Interviewer: The target is the 50S ribosomal protein L7ae from Clostridia: MNHNKALNLLGFAQRAGKIISGEACTAFIKQKKVFLIILAQDASDNTKNQIIPLCRQYKIPFLELGSKIDLGISIGKSPRAVIGVLEKNFADAIWKTFY

The starting design is a minibinder of 93 residues: HISREFRRFVRKIERILREMRRVGRRNPERRSELFVEALELFADMKEVLNASQRRIFDRLFPRAIKRYDTIKDADEAVDVLENMLEELRRAVA

A model of the two together, with the target as the first chain:
């Protein structure tokens, strides 16, 4: 249920140019250019083991949401295991759908 | 195999750069979308780079990300990405 609201917000953020996805996310985390990381629930263990410790190290909040296919569709792209939200207002709005 | 995949990434990035020039200054949200799409392709491309290219990538990619917040117009954005692409191209030989 809340997944639909969060996925719609990702679509808006993508249209505003405030979404990074895929392998680029690690560099954005390290430079603290990302305000929220979204992980697909079906992301591989290798991906989660790479991304989650990095988020913790750089104090970036993260959520698990949807499938790789769901995340890809939300931003108009192929399946995505990792999405980064590049603007705080979008990140806060998405976070609010969970808490 | 590697050089073929590298050239495929180059073509995709070049199409984005052309679209960024076409969009110009009048659609900053579309410009930002295209810029981050190019950065995604550069990051994906890293897997098919040779050792010399990887050293260049590791030096330039963080600078491109740093410029994300400060880029004012499409010409500046294209220049940043074109410079990185040209450096990687030269290191193929």
């Amino acid at each position: 249920m809340n997944h639909n609201k969060a996925l719609n917000l990702l679509g808006f953020a993508q249209r505003a140019g405030k979404i990074i996805s895929g392998e680029a996310c690690t560099a954005f985390i390290k430079q603290k250019k990302v305000f929220l990381i979204i992980l697909a629930q079906d992301a591989s263990d290798n991906t989660k083991n790479q991304i989650i410790p990095l988020c913790r190290q750089y104090k970036i909040p993260f959520l698990e949401l949807g499938s790789k296919i769901d995340l890809g569709i939300s931003i108009g792209k192929s399946p995505r295991a990792v999405i980064g939200v590049l603007e705080k207002n979008f990140a806060d709005a998405i976070w609010k759908t969970f808490y | 195999h590697i050089s073929r995949e590298f050239r495929r990434f180059v073509r995709k990035i070049e199409r984005i750069l052309r679209e960024m020039r076409r969009v110009g200054r009048r659609n900053p949200e579309r410009r930002s979308e295209l810029f981050v799409e190019a950065l995604e392709l550069f990051a994906d491309m890293k897997e098919v780079l040779n050792a010399s290219q990887r050293r260049i990538f590791d030096r330039l990619f963080p600078r491109a990300i740093k410029r994300y917040d400060t880029i004012k117009d499409a010409d500046e954005a294209v220049d940043v990405l074109e410079n990185m692409l040209e450096e990687l191209r030269r290191a193929v030989a």

What does the site look like?

Designer: A target loop at Gly17 leads into a strand, Ile19 to Ser21, then a helix bearing Ala24, Ala27, Phe28 and Gln31. Other target loops supply positively charged Lys33, Lys77 and Arg80. Every structure and outcome here is a computer prediction, with no binding measurement behind it.

Interviewer: What happens with V36N, K66R and D73T?

Designer: This mutant underperforms the start in silico. None of the original residues, in helix 2, helix 3 and a loop respectively, holds a steady target contact, and the mutant cannot be placed reliably, so contacts offer no explanation.

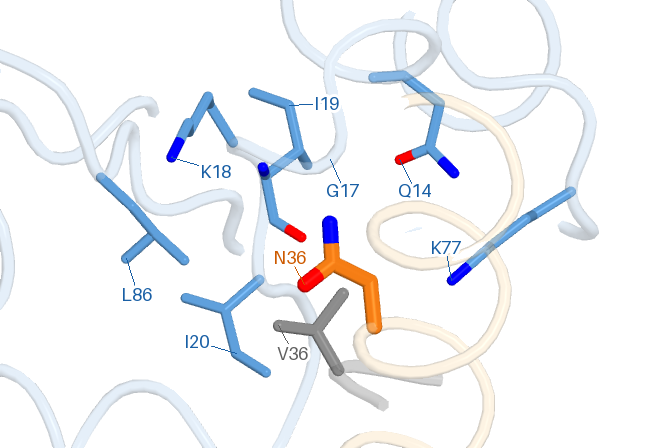
V36N is overlaid on the earlier pose near target Gly17 and Ile19, with the old side chain gray, the new one orange and target residues blue. In every panel, a dashed line is a polar contact in that particular model; the discussion ignores those that don't recur across predictions.

Interviewer: And V36N alone?

Designer: It is predicted to impair binding. Polar asparagine replaces a nonpolar valine that has no consistent partner, and no convincing arrangement emerges. The start remains the current lead.

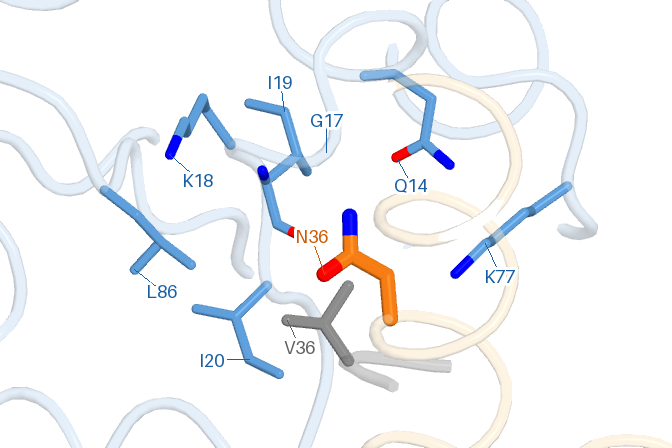
V36N is superimposed on the earlier pose beside target Gly17, Ile19 and Ile20.

Interviewer: What about E29H with E40W?

Designer: The pair is predicted to destabilize the complex and is dropped. Helix 2 loses two negative charges, but neither glutamate engages the target steadily and the mutant's placement is uncertain, leaving the cause open.

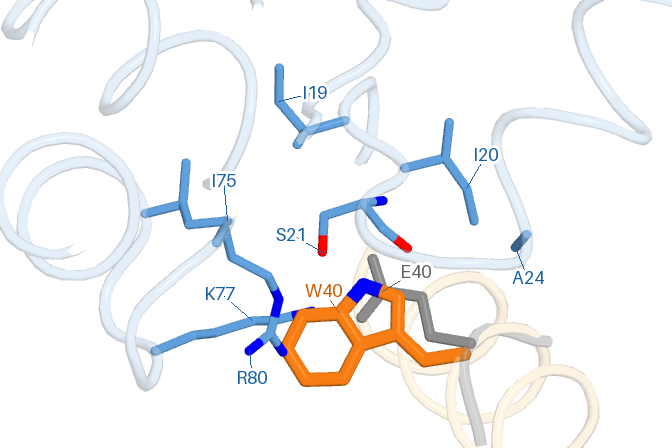
E40W is laid onto the earlier pose near target Ser21, Lys77 and Arg80.

Interviewer: How do E37D, P62D and K66R fare?

Designer: They outperform the start in silico by a wide margin and give the new current lead. Where the old residues have no steady contacts, binder Asp37 forms a salt bridge with target Lys77, and binder Asp62 hydrogen bonds to target Gln31 through backbone and side chain. Binder Arg66 grazes target Gln31 and Lys33, while binder Tyr68 settles against target Phe28. Removing proline may also help helix 3, but no single replacement can take the credit.

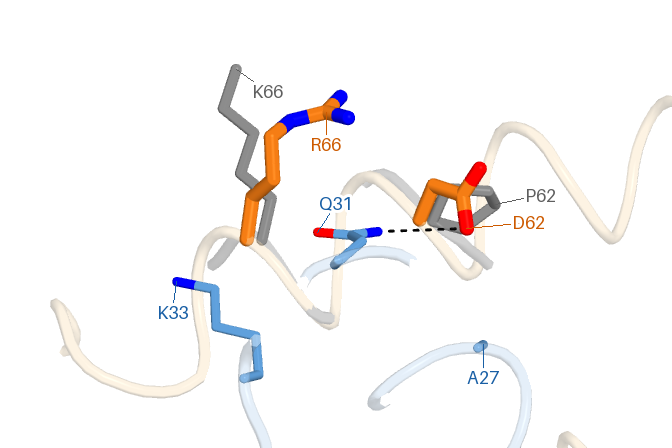
P62D and K66R appear with target Ala27, Gln31 and Lys33.

Interviewer: What do S32D and Y68F do?

Designer: They are predicted to impair binding severely against the current lead. Binder residue 32 trades packing on target Gly17 for a salt bridge with Lys18. Without its hydroxyl, binder residue 68 loses a hydrogen bond to the target's Gly17 backbone, and it leaves Phe28 while retaining Leu86. The new charge pair apparently cannot offset these losses.

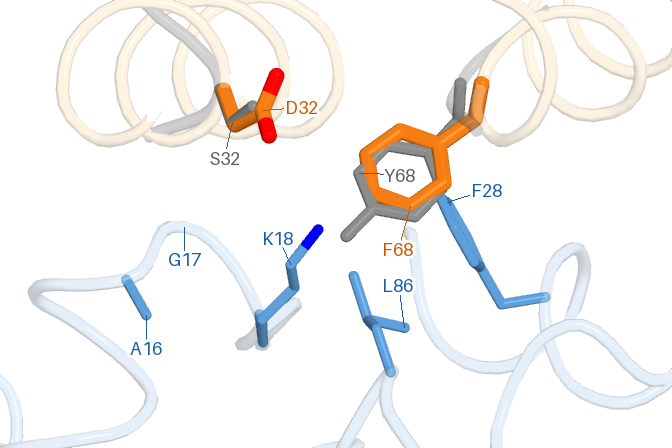
Y68F and S32D are shown with target Gly17, Lys18, Phe28 and Leu86.

Interviewer: And E29A with Y68R?

Designer: That mutant underperforms in silico. The binder sits differently, and its residue 29 loses contact with target Ala16. Its Arg68 only brushes target Lys18 and Glu87, giving up tyrosine's hydrogen bond and packing. A charged side chain probably suits that nonpolar patch poorly.

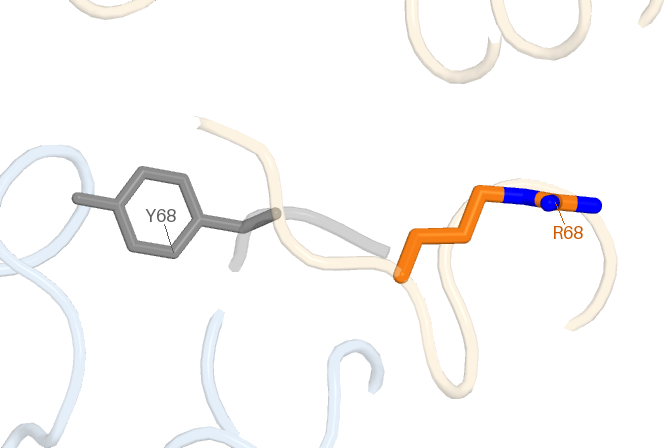
Y68R is shown with the old binder laid onto the new pose and no target residue close enough to draw.

Interviewer: What does A43V do in helix 2?

Designer: It is predicted to destabilize the complex greatly. Binder Ala43 rests against target Glu23 and Ala24, whereas the valine mutant finds no reliable seat. There is probably too little room for a branched side chain.

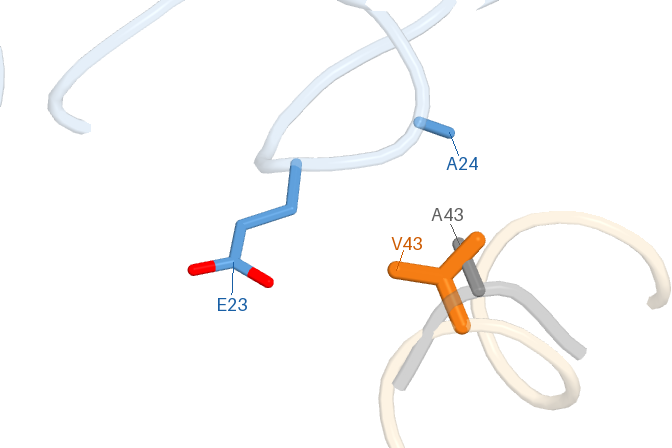
A43V appears beside target Glu23 and Ala24.

Interviewer: How about D62S?

Designer: Predicted binding is essentially unchanged, and Asp62 stays in the binder. Serine loses the side-chain hydrogen bond to target Gln31 but keeps the backbone one, suggesting that the side-chain bond is dispensable.

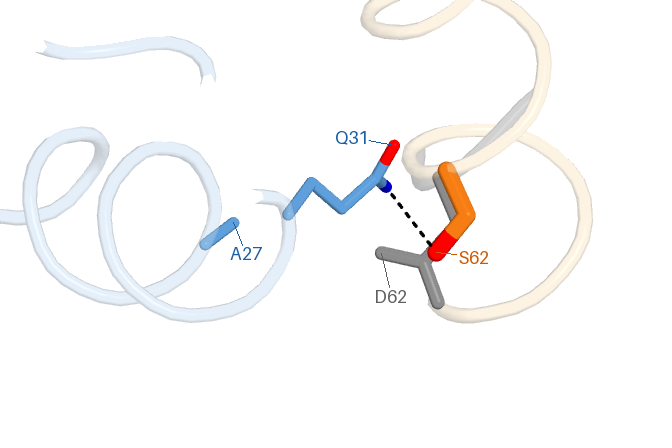
D62S is drawn with target Ala27 and Gln31.

Interviewer: And E40W by itself?

Designer: It underperforms badly in silico. In the current lead, binder Glu40 lies against target Ile20 and Ser21, hydrogen bonds to that serine's backbone and side chain, and forms salt bridges with target Lys77 and Arg80. With tryptophan, the docking becomes uncertain. A bulky neutral ring presumably cannot serve this polar network.

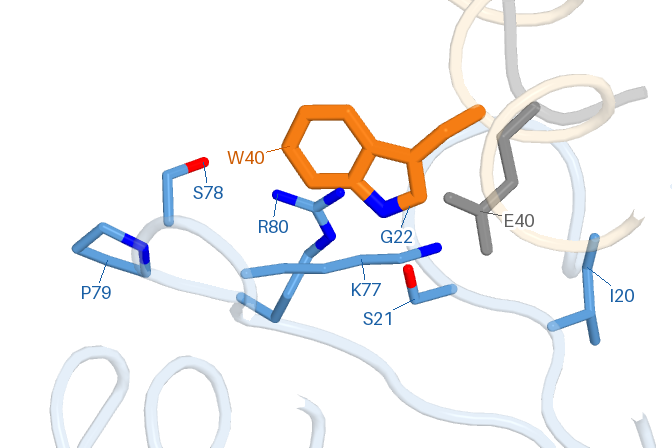
E40W is overlaid on the earlier pose among target Ile20, Ser21, Lys77 and Arg80.

Interviewer: What comes of E29A with I65V?

Designer: The pair is predicted to improve binding, and both join the current lead. The smaller side chains keep their partners: binder Ala29 meets target Ala16, and binder Val65 meets target Ala27, Phe28 and Gln31. The binder's Arg66 backbone gains hydrogen bonds to target Gln31 and Lys33, while its Asp62 loses the side-chain bond to Gln31. Helix 3 may settle more snugly, though neither replacement is isolated.

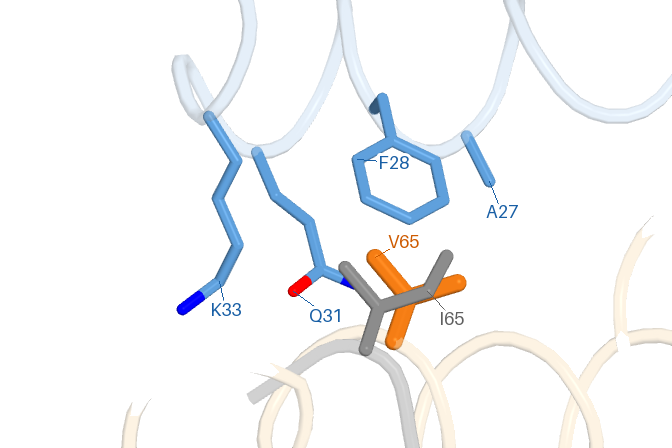
I65V is shown with target Ala27, Phe28, Gln31 and Lys33.

Interviewer: What about the charge reversal D75R?

Designer: It is predicted to stabilize the complex and is carried forward. Neither side chain at this helix 4 position touches the target steadily. The only new feature puts binder Glu47 near target Glu23, which should be repulsive, so the contacts do not explain the gain.

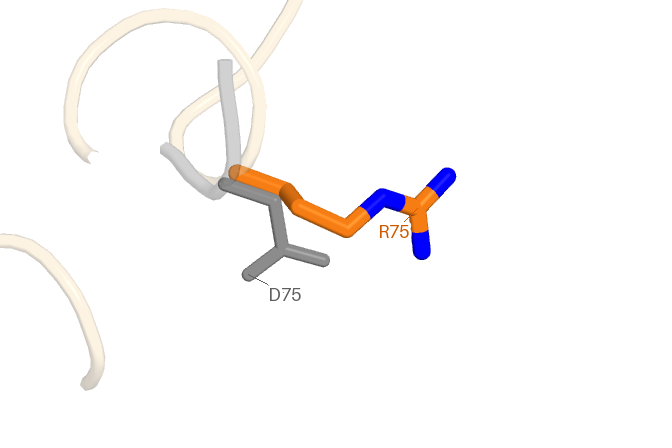
D75R is shown with no target residue near enough to draw.

Interviewer: How do E33Q and Y68G fare together?

Designer: They are predicted to impair binding sharply. Binder residue 33 exchanges a hydrogen bond to target Gln14 for bonds to the Gln14 and Arg15 backbone, plus packing on Arg15. Glycine loses all of binder Tyr68's contacts. The binder shifts, its Ser32 losing a hydrogen bond to target Gly17 and its Val65 leaving target Ala27. The missing ring is a plausible cause.

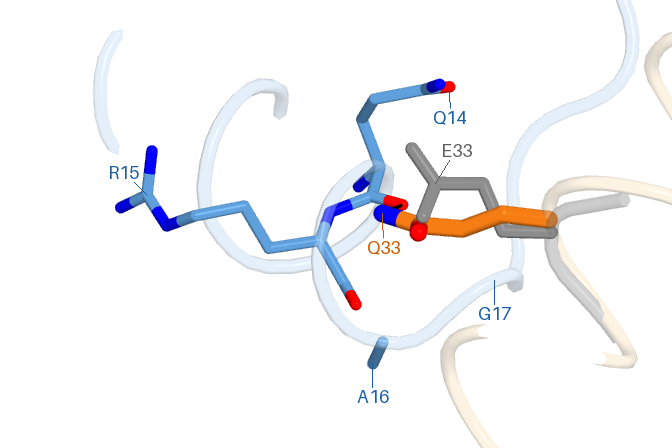
E33Q appears with target Gln14, Arg15, Ala16 and Gly17.

Interviewer: And L39I, A43R and D69A?

Designer: This mutant greatly underperforms the current lead in silico. It has no dependable placement, whereas before, binder Leu39 rests on target Phe28, binder Ala43 fits against target Glu23 and Ala24, and binder Asp69, in a loop, pairs with target Lys33. Crowding by arginine would agree with A43V, but all three replacements may contribute.

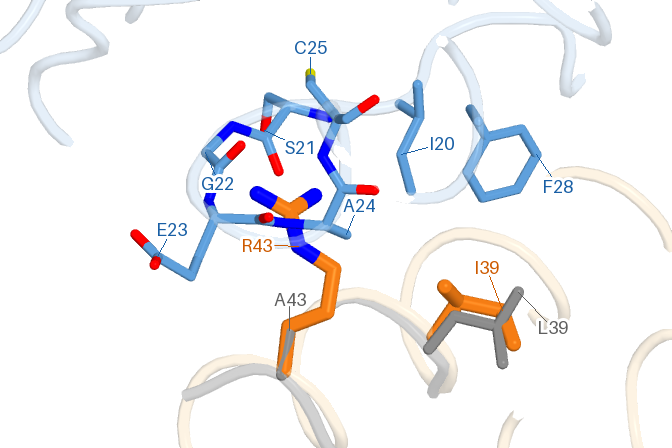
A43R and L39I are laid onto the earlier pose near target Glu23, Ala24 and Phe28.

Interviewer: What does V36N do on the current lead?

Designer: Here it is predicted to improve binding, and it is kept. Binder Val36 only skims the target, while asparagine's amide hydrogen bonds to the backbone of target Gly17 and Ile19. Binder Ser32 and Tyr68 give up their own bonds to Gly17. Since the same replacement underperforms on the starting design, it probably helps only once helix 2 is seated beside the target strand.

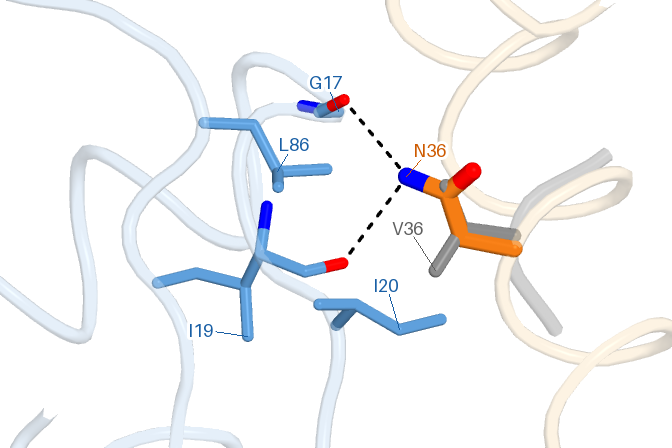
V36N is drawn with target Gly17, Ile19, Ile20 and Leu86.

Interviewer: What about S32Q with E40Q?

Designer: They are predicted to destabilize the complex and are set aside. Binder residue 32 still touches target Gly17, and binder Glu33 gains packing on target Gln14. Binder Gln40 preserves glutamate's packing and hydrogen bonds but loses the salt bridges to target Lys77 and Arg80. The missing charge is the likeliest cause, although S32Q may share responsibility.

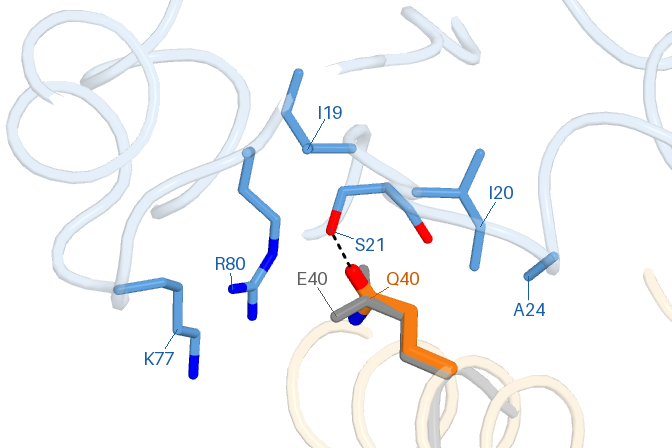
E40Q appears among target Ile20, Ser21, Lys77 and Arg80.

Interviewer: And R89K?

Designer: It makes no appreciable difference in silico and is not adopted. Both side chains are positive, and neither engages the target steadily from helix 4.

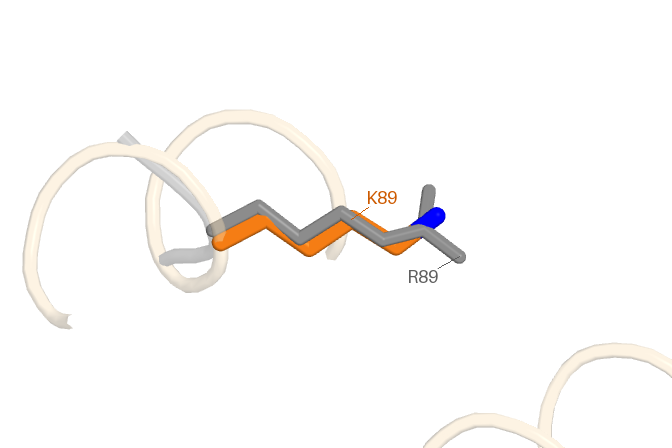
R89K is shown without target residues, as none lies close enough.

Interviewer: How about R7A, I16V and E33Q?

Designer: Predicted binding stays about level, so the current lead stands. The two helix 1 positions lack steady target contacts before and after. Binder residue 33 moves its hydrogen bonding from target Gln14's side chain to the Gln14 and Arg15 backbone, and binder Asn36 gains packing on target Ile20.

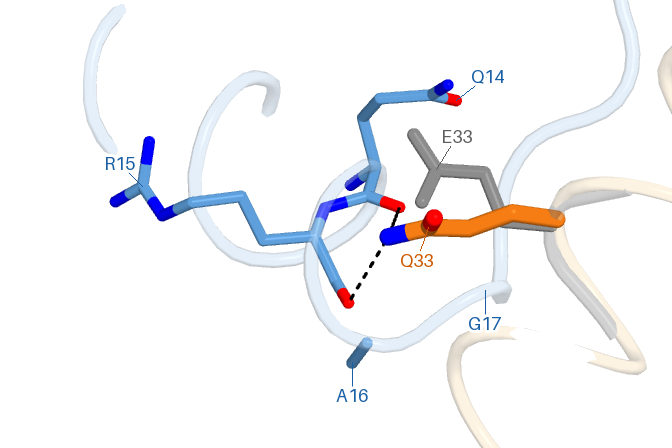
E33Q is drawn beside target Gln14, Arg15, Ala16 and Gly17.

Interviewer: And E33Q alone?

Designer: It is neutral in silico and is not kept. The same contact changes appear, suggesting an even trade. That also points to Y68G as the main source of the earlier pair's large loss.

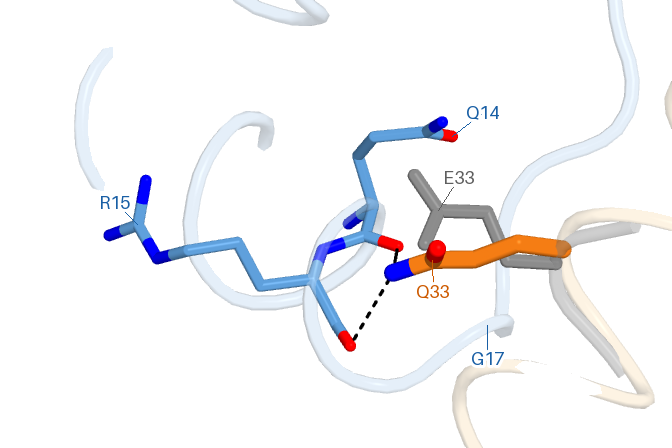
E33Q is shown with target Gln14, Arg15 and Gly17.

Interviewer: Which design comes out best overall?

Designer: The one carrying E29A, V36N, E37D, P62D, I65V, K66R and D75R, which far outperforms the start in silico and has a confidently predicted interface. Its sequence is: HISREFRRFVRKIERILREMRRVGRRNPARRSELFNDALELFADMKEVLNASQRRIFDRLFDRAVRRYDTIKDAREAVDVLENMLEELRRAVA

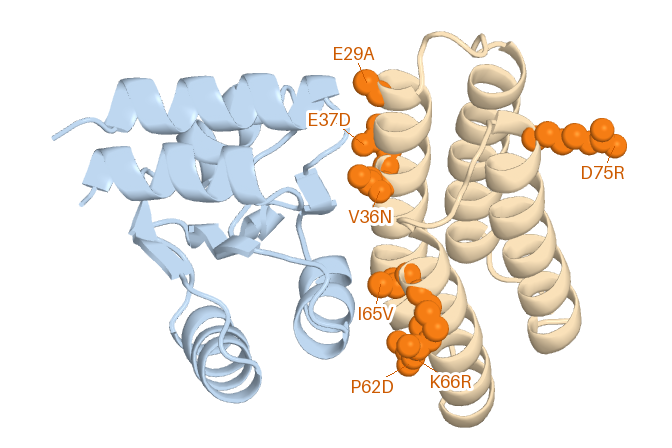
The whole final complex shows the target in pale blue, the binder in pale orange and side chains that differ from the start as orange spheres.

Interviewer: What does this target want from a binder?

Designer: The predictions favor an interface carried by binder helices 2 and 3. On helix 2, they favor glutamate at 40, facing target Ser21, Lys77 and Arg80, with binder Asp37 also pairing with Lys77. Once that helix is seated, position 36 suits asparagine, which bonds to the target backbone, while position 43 suits a residue as small as alanine. Binder position 33 accepts glutamate or glutamine.

Around target Phe28, the favored design packs binder Leu39, Val65 and Tyr68. The binder's backbone at 62 and 66 bonds to target Gln31, and its Asp69 complements target Lys33.

The predictions argue against enlarging binder Ala43 or putting a bulky ring at 40. They also disfavor neutralizing binder Glu40 or replacing its Tyr68, though that evidence comes from combined replacements.